Target: a glyoxalase/fosfomycin resistance/dioxygenase domain-containing protein from Bacillota.

Target sequence (possibly a single domain): MKRSMMQMYVKNSAEAVELYQKAFNATIGNDWRNSDGSCAHVELNSYGQILAISESTDDIIIGNNMQFCFHFEENEAEKVNHAYEVLKDGAKIVGPIGECPFSKCMFALIDKFGVHWCIFN

Starting nanobody binder, numbered sequentially along the chain: QVQLVESGGGSVQAGGSLRLSCVASGDTDSIDIMGWFRQAPGKEREGVAALFTDFGRTYYADSVKGRFTVSLDNAKNTVYLQMNSLKPEDTALYYCAASRWGKGELDDIEFWRYWGQGTQVTVSA

Backbone model:
Amino acid sequence: MKRSMMQMYVKNSAEAVELYQKAFNATIGNDWRNSDGSCAHVELNSYGQILAISESTDDIIIGNNMQFCFHFEENEAEKVNHAYEVLKDGAKIVGPIGECPFSKCMFALIDKFGVHWCIFN
Amino acid sequence: QVQLVESGGGSVQAGGSLRLSCVASGDTDSIDIMGWFRQAPGKEREGVAALFTDFGRTYYADSVKGRFTVSLDNAKNTVYLQMNSLKPEDTALYYCAASRWGKGELDDIEFWRYWGQGTQVTVSA
Repeated sequence: MKRSMMQMYVKNSAEAVELYQKAFNATIGNDWRNSDGSCAHVELNSYGQILAISESTDDIIIGNNMQFCFHFEENEAEKVNHAYEVLKDGAKIVGPIGECPFSKCMFALIDKFGVHWCIFN
Repeated sequence: QVQLVESGGGSVQAGGSLRLSCVASGDTDSIDIMGWFRQAPGKEREGVAALFTDFGRTYYADSVKGRFTVSLDNAKNTVYLQMNSLKPEDTALYYCAASRWGKGELDDIEFWRYWGQGTQVTVSA
């Protein structure tokens, strides 16, 4: 296996790149754009995890059987809180941020681009 | 260092088909993206099709969607452009292009690092 990445196809992909950079303190790696500024293929590096964003050419169908998870260290609740504060605007909250049986700080949501997240310490 | 060599150009009647080939040599492991551009007489060079080598996602100019197909044979370091339902307005010099990891815009020739010499396609009415 050469590598793995979390590949997302979304509408308004340039805005999504900005949102995820803020939410996950990411740096841009590979950055190829269409002429309208939308993403052909953009890679963000977030804590060593590659998030790959491309503009969808199809209608978006939001399912219920997949989510991306970031599991932070026990002492990193601030990263969970920061991601929540950035992602929650325009999101559907599935699990509001707080304590649960396996984590002191966890949330789950579907963000404004239709991407499912579960972020916890 | 990467070298690109196109072949497969020629003359066909409208409605015909051609298949262009572009063989890459040299440091090909560093190539992220390959594509095809074309330049008609008196016109600017324009993007035709592109393919990301890692995951195979393709992009096409609106004028060729549904008629042209770009594909890659990694074993031969060769990108192809299958051109079907050709029209006189497809007449142009066709260039293979490639680039590596970085920033770019698919339609902007300044962001493409490597270029072939071009192969002529002529479509008669």

All structures and binding outcomes here are computed predictions, with no experimental measurements behind them.

## Trial 1: E105D

Problem: How would E105D, in the binder's CDR3 loop, change the interaction with the target?

Solution: It is predicted to weaken it greatly, so the starting design remains the incumbent. E105 only grazes target W32 and R33, yet the aspartate variant has no reliable pose. Such light contacts do not explain the loss, though holding the charge closer to the backbone may be costly.

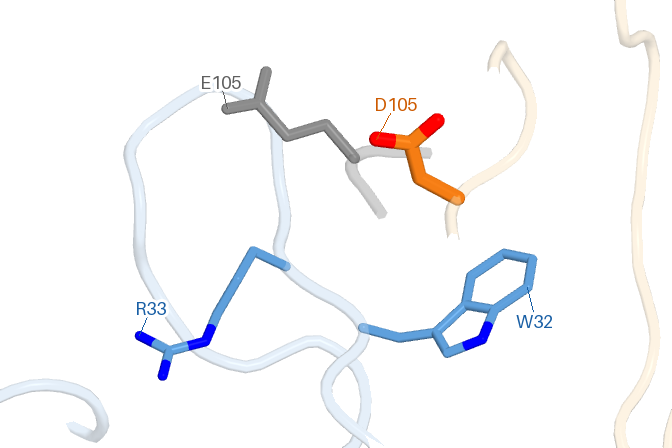
E105D beside target W32 and R33, with the old side chain gray, the new one orange and target residues blue. Only one of the repeated predictions is pictured each time, with dashes for its possible hydrogen bonds; the text counts only contacts that most of the models share.

## Trial 2: F52E

Problem: Predict the outcome of F52E, in CDR2, on complex formation.

Solution: Complex formation is predicted to be strongly disfavoured, and the incumbent stays. F52 rests against target W32, A40 and H41, whereas the variant cannot be placed with confidence. Glutamate probably fails to cover this largely nonpolar patch, and burying its charge would mean giving up bound water.

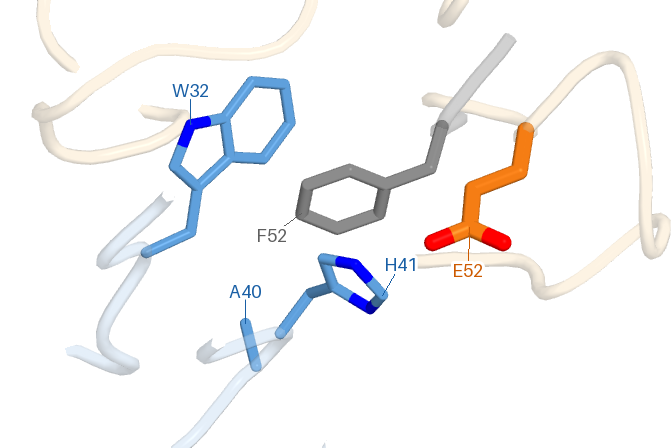
F52E with target W32, A40 and H41.

## Trial 3: D54Y

Problem: Is binding preserved, improved or reduced following D54Y in CDR2?

Solution: Predicted binding is reduced, and the substitution is dropped. D54 forms a salt bridge with target R3, which a neutral tyrosine cannot reproduce. The variant's pose is uncertain, but the lost charge pairing is a plausible cause.

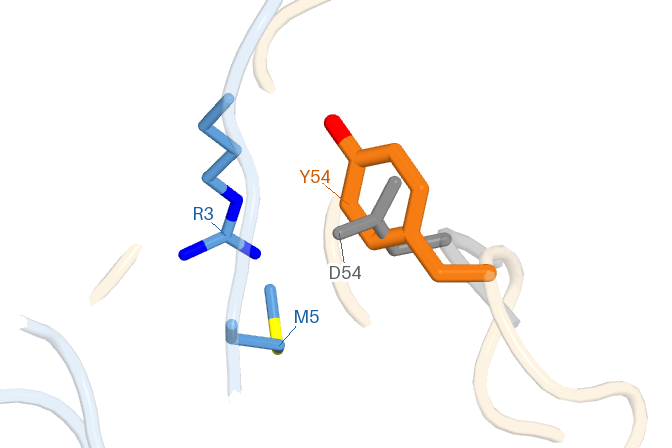
D54Y near target R3 and M5.

## Trial 4: G102L

Problem: If the binder carried G102L in CDR3, would its binding get stronger?

Solution: No, it is expected to weaken sharply, leaving the incumbent in place. The backbone of G102 hydrogen-bonds to target N30 and to the backbone of target D31. No dependable pose emerges with leucine, suggesting that this close approach to the target's strand needs glycine's small size or flexibility.

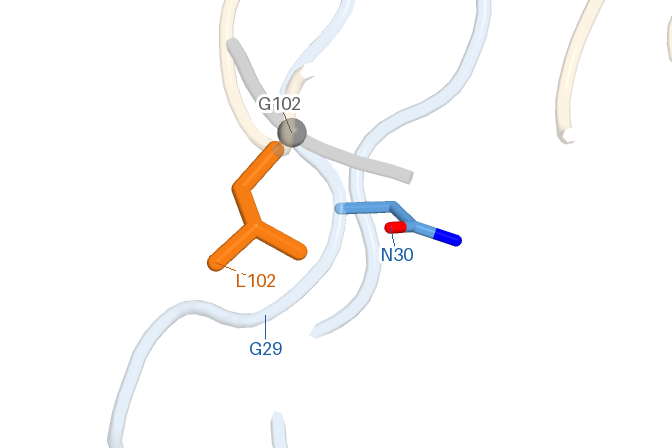
G102L alongside target G29 and N30.

## Trial 5: G104L

Problem: Determine whether binding rises after G104L, further along CDR3.

Solution: No, predicted binding falls steeply, and the incumbent holds. G104 makes main-chain hydrogen bonds with target D31 and R33, much as neighbouring strands pair in a sheet. The variant lacks a credible pose, perhaps because leucine pushes the backbones apart.

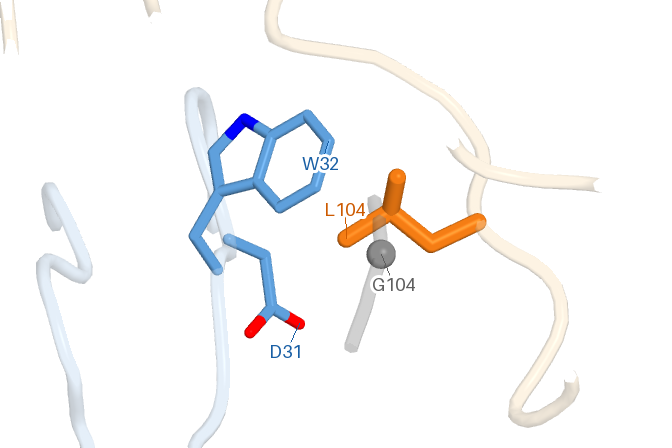
G104L, overlaid on the earlier design's pose, with target D31 and W32.

## Trial 6: L106E

Problem: Should L106E, in CDR3, be avoided?

Solution: Yes, modelled binding drops heavily, so leucine stays. L106 continues the backbone pairing at target R33 while its side chain lies against target A40. The variant has no trustworthy pose. Glutamate could in principle keep the backbone bond, so a charge in a nonpolar niche is the likelier problem.

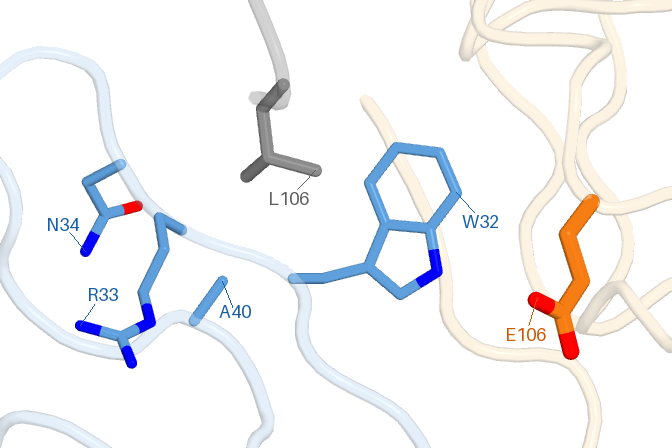
L106E, superimposed on the earlier design's pose, with target W32, R33, N34 and A40.

## Trial 7: R57L

Problem: How would R57L, in CDR2, change the interaction with the target?

Solution: It is predicted to change little, and the incumbent is retained. R57 leans on target Y9 and hydrogen-bonds to the backbone of target E55. Leucine loses that bond but keeps the Y9 contact and adds target H41, while binder F55 gains contact with target M5. The extra packing may offset the lost polar interaction.

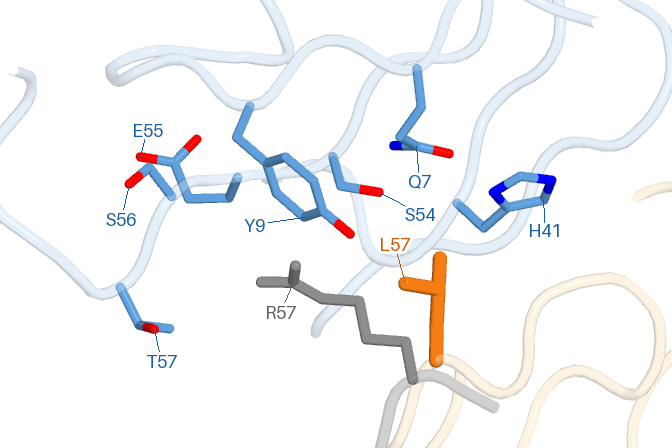
R57L among target residues including Y9, H41 and E55.

## Trial 8: I33Y

Problem: Predict the outcome of I33Y, in CDR1, on complex formation.

Solution: The complex is predicted to be much less favoured, and the incumbent stands. I33 sits against target W32, while the tyrosine variant has no convincing placement. Binder F52, S99 and F111 also surround that tryptophan, so there may be too little room for another ring.

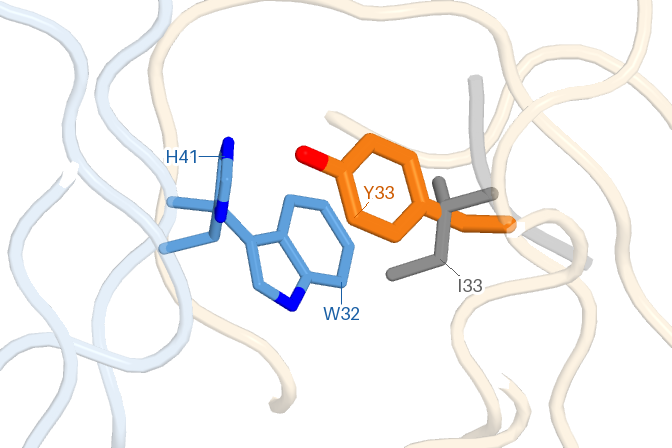
I33Y next to target W32 and H41.

## Trial 9: E105I

Problem: Is binding preserved, improved or reduced following E105I in CDR3?

Solution: Predicted binding is improved, and this design becomes the incumbent. Glutamate brushes target W32 and R33; isoleucine also reaches N34 and S35, though just as lightly. These contacts alone hardly explain the gain. Isoleucine removes a charge and, being beta-branched, favours an extended backbone, which may support the pairing made by binder G104 and L106.

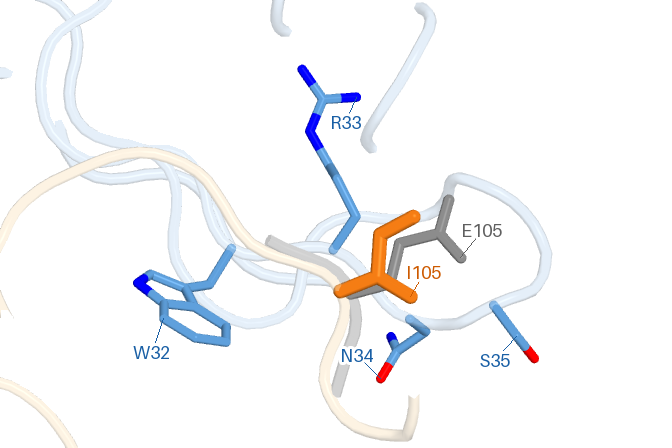
E105I along target W32, R33, N34 and S35.

## Trial 10: Y59D and L106W

Problem: If the binder carried Y59D in CDR2 and L106W in CDR3, would its binding get stronger?

Solution: No, it is expected to become far weaker, and neither substitution is kept. Y59 covers target A40 and hydrogen-bonds to its backbone. In the incumbent, L106 contacts target W32 and A40 and pairs with the backbone of target R33. The variant's pose is unresolved. Aspartate may be too short and tryptophan too bulky, but their effects cannot be separated.

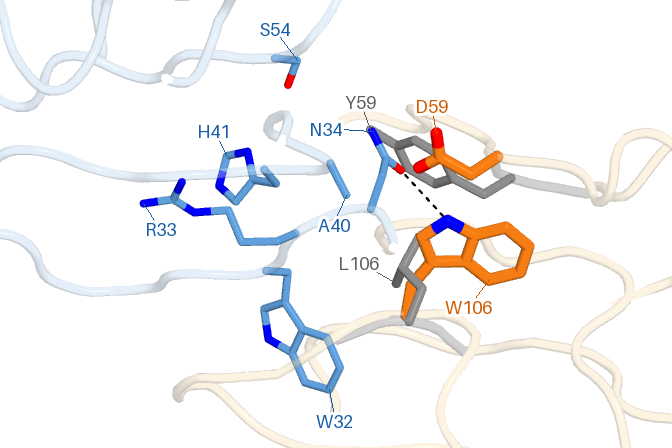
Y59D and L106W with target residues including W32, R33 and A40.

## Trial 11: G104I

Problem: Determine whether binding rises after G104I in CDR3.

Solution: No, it is predicted to fall sharply, so the incumbent is unchanged. Glycine's backbone pairing with target D31 and R33 gives way to an uncertain pose. Isoleucine helps at neighbouring position 105, but adjacent side chains in an extended strand point opposite ways, and this one probably has no space.

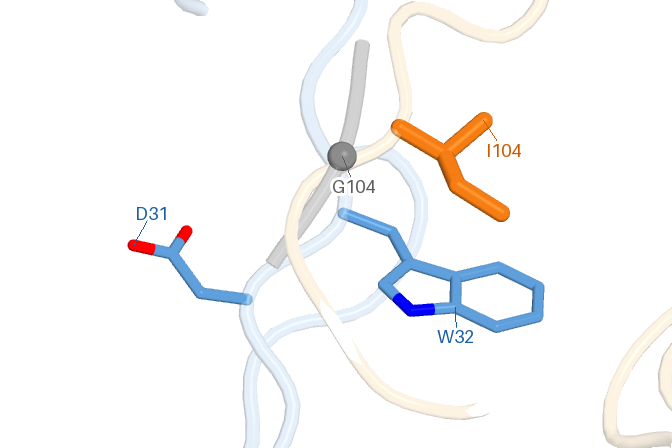
G104I beside target D31 and W32.

## Trial 12: F55M and I105L

Problem: Should F55M in CDR2, combined with I105L in CDR3, be avoided?

Solution: Yes, computed binding drops, and the incumbent keeps F55 and I105. F55 touches target M5 and H41; methionine retains M5 but trades H41 for Q7. Leucine at 105 settles against target R33, replacing isoleucine's light contacts along W32 to S35. Losing either the aromatic ring or the beta branch could be responsible.

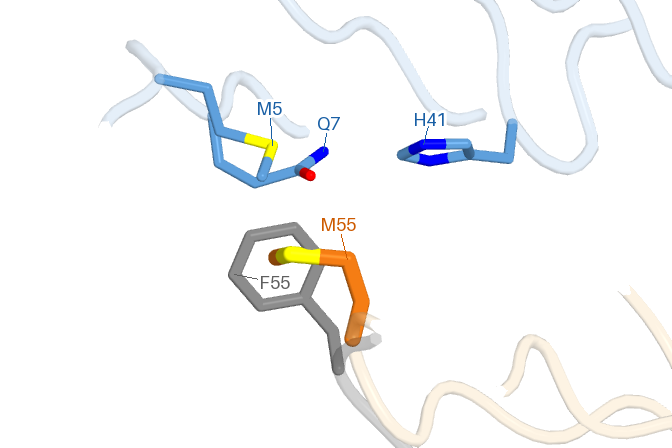
F55M with target M5, Q7 and H41.

## Trial 13: G104E

Problem: How would G104E, in CDR3, change the interaction with the target?

Solution: It is predicted to weaken it severely, and glycine is kept. The variant yields no reliable pose to compare with G104's backbone bonds to target D31 and R33. Charged and hydrophobic replacements fare alike, which points to a need for glycine's size or backbone freedom.

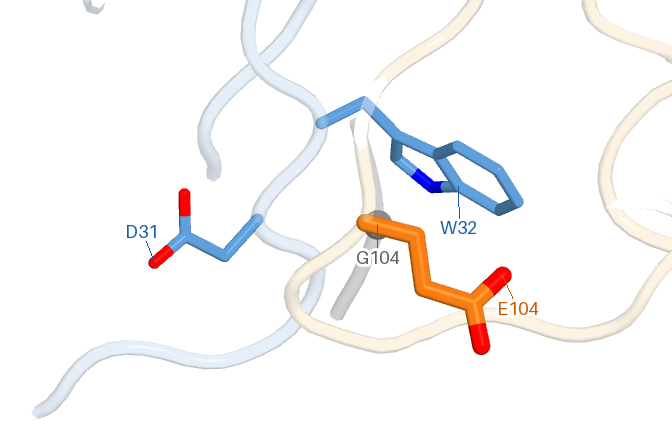
G104E near target D31 and W32.

## Trial 14: F111Y

Problem: Predict the outcome of F111Y, in CDR3, on complex formation.

Solution: Complex formation is predicted to be essentially unaffected, so the incumbent continues. F111 presses against target W32, whereas tyrosine only skims it. The added hydroxyl appears tolerated but finds no hydrogen-bond partner on the target.

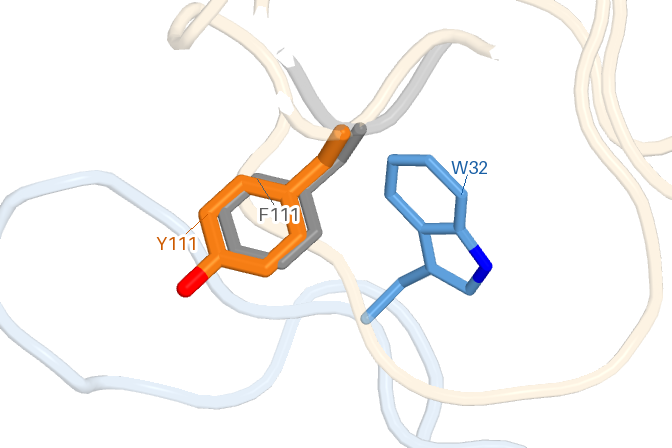
F111Y with target W32.

## Trial 15: D54E

Problem: Is binding preserved, improved or reduced following D54E in CDR2?

Solution: Modelled binding is improved, and D54E joins E105I in the new incumbent. Glutamate keeps the salt bridge with target R3, although it also approaches the like charge of target E43. Its extra reach may allow a better bridge geometry that outweighs this repulsion. Together with D54Y, this suggests that the position suits an acid.

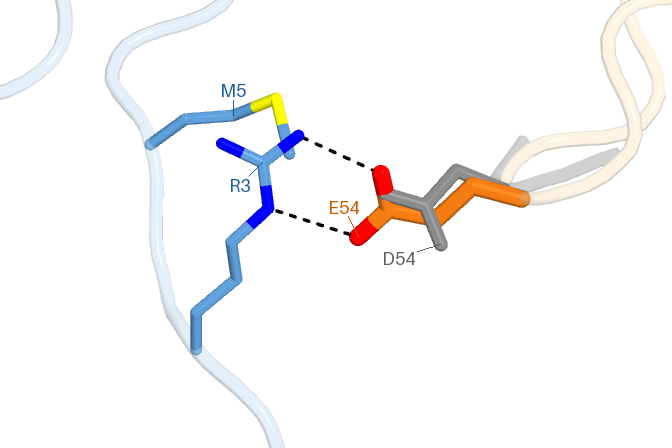
D54E facing target R3 and M5.

## Trial 16: I105D

Problem: If the binder carried I105D in CDR3, would its binding get stronger?

Solution: No, a large loss is predicted, and the incumbent remains. I105 lightly touches target W32 through S35, while aspartate again leaves the pose in doubt. Its poor strand propensity and short, charged side chain may disturb the neighbouring backbone pairing more than the original glutamate does.

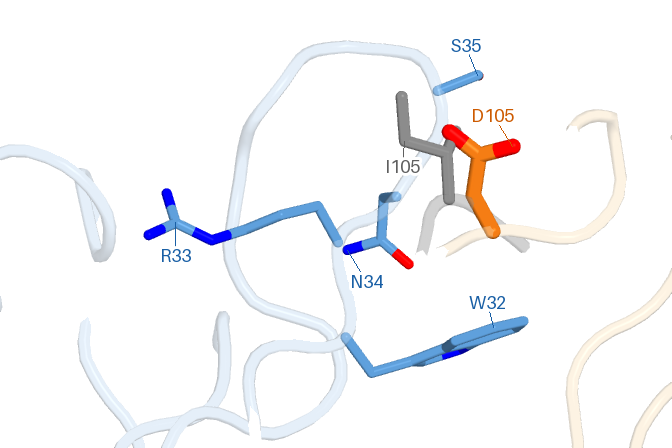
I105D along target W32, R33, N34 and S35.

## Trial 17: W101R and D107S

Problem: Determine whether binding rises after W101R and D107S, both in CDR3.

Solution: Yes, predicted binding rises, and both substitutions enter the incumbent. W101 lies against target G29 and N30. Arginine keeps the N30 contact and forms a salt bridge with target E43, despite nearing the positive target R3. Position 107 barely reaches target S35 with either side chain. The new bridge is a plausible contributor and might also ease the repulsion between binder E54 and target E43, but neither substitution is tested alone.

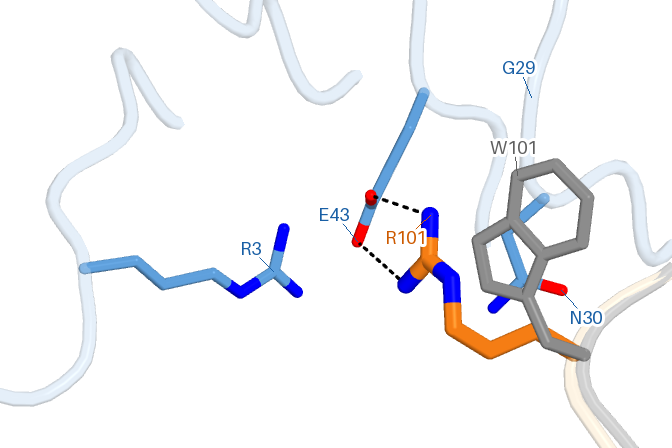
W101R with target R3, G29, N30 and E43.

## What this target wants from a binder

The best design carries D54E, W101R, E105I and D107S. It has a confidently modelled interface and is predicted to bind far better than the starting nanobody.

Final sequence: QVQLVESGGGSVQAGGSLRLSCVASGDTDSIDIMGWFRQAPGKEREGVAALFTEFGRTYYADSVKGRFTVSLDNAKNTVYLQMNSLKPEDTALYYCAASRRGKGILSDIEFWRYWGQGTQVTVSA

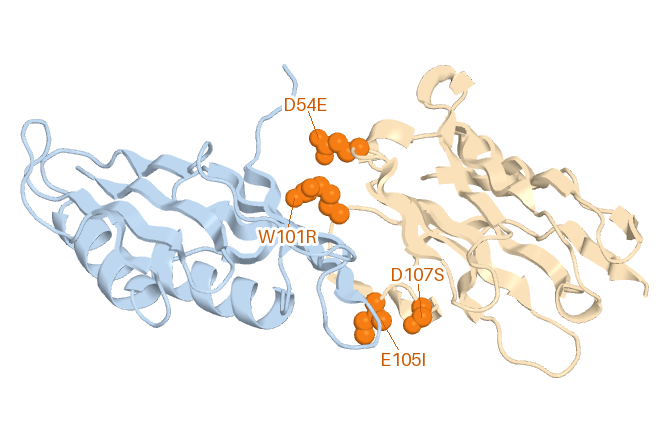
The final complex, with the target pale blue, the binder pale orange and side chains that differ from the start as orange spheres.

The predictions favour a CDR3 whose backbone pairs with the target strand from N30 to R33, through binder G102, G104 and L106. Both glycines are best left alone. Isoleucine is the preferred residue among those tried at 105, despite its light contacts.

They also favour closely fitted nonpolar packing around target W32, A40 and H41, supplied by binder I33, F52, F55, Y59, L106 and F111. The evidence for keeping F55 and Y59 comes only from paired substitutions. There is some latitude at 111, which accepts tyrosine, and at 57, which accepts leucine.

Near target R3 and E43, the favoured design offers complementary charges: glutamate at binder 54 and arginine at 101, the latter supported only in combination with S107.

The models argue against bulky replacements for G102 or G104, glutamate at 52 or 106, tyrosine at 33 or 54, and aspartate at 105.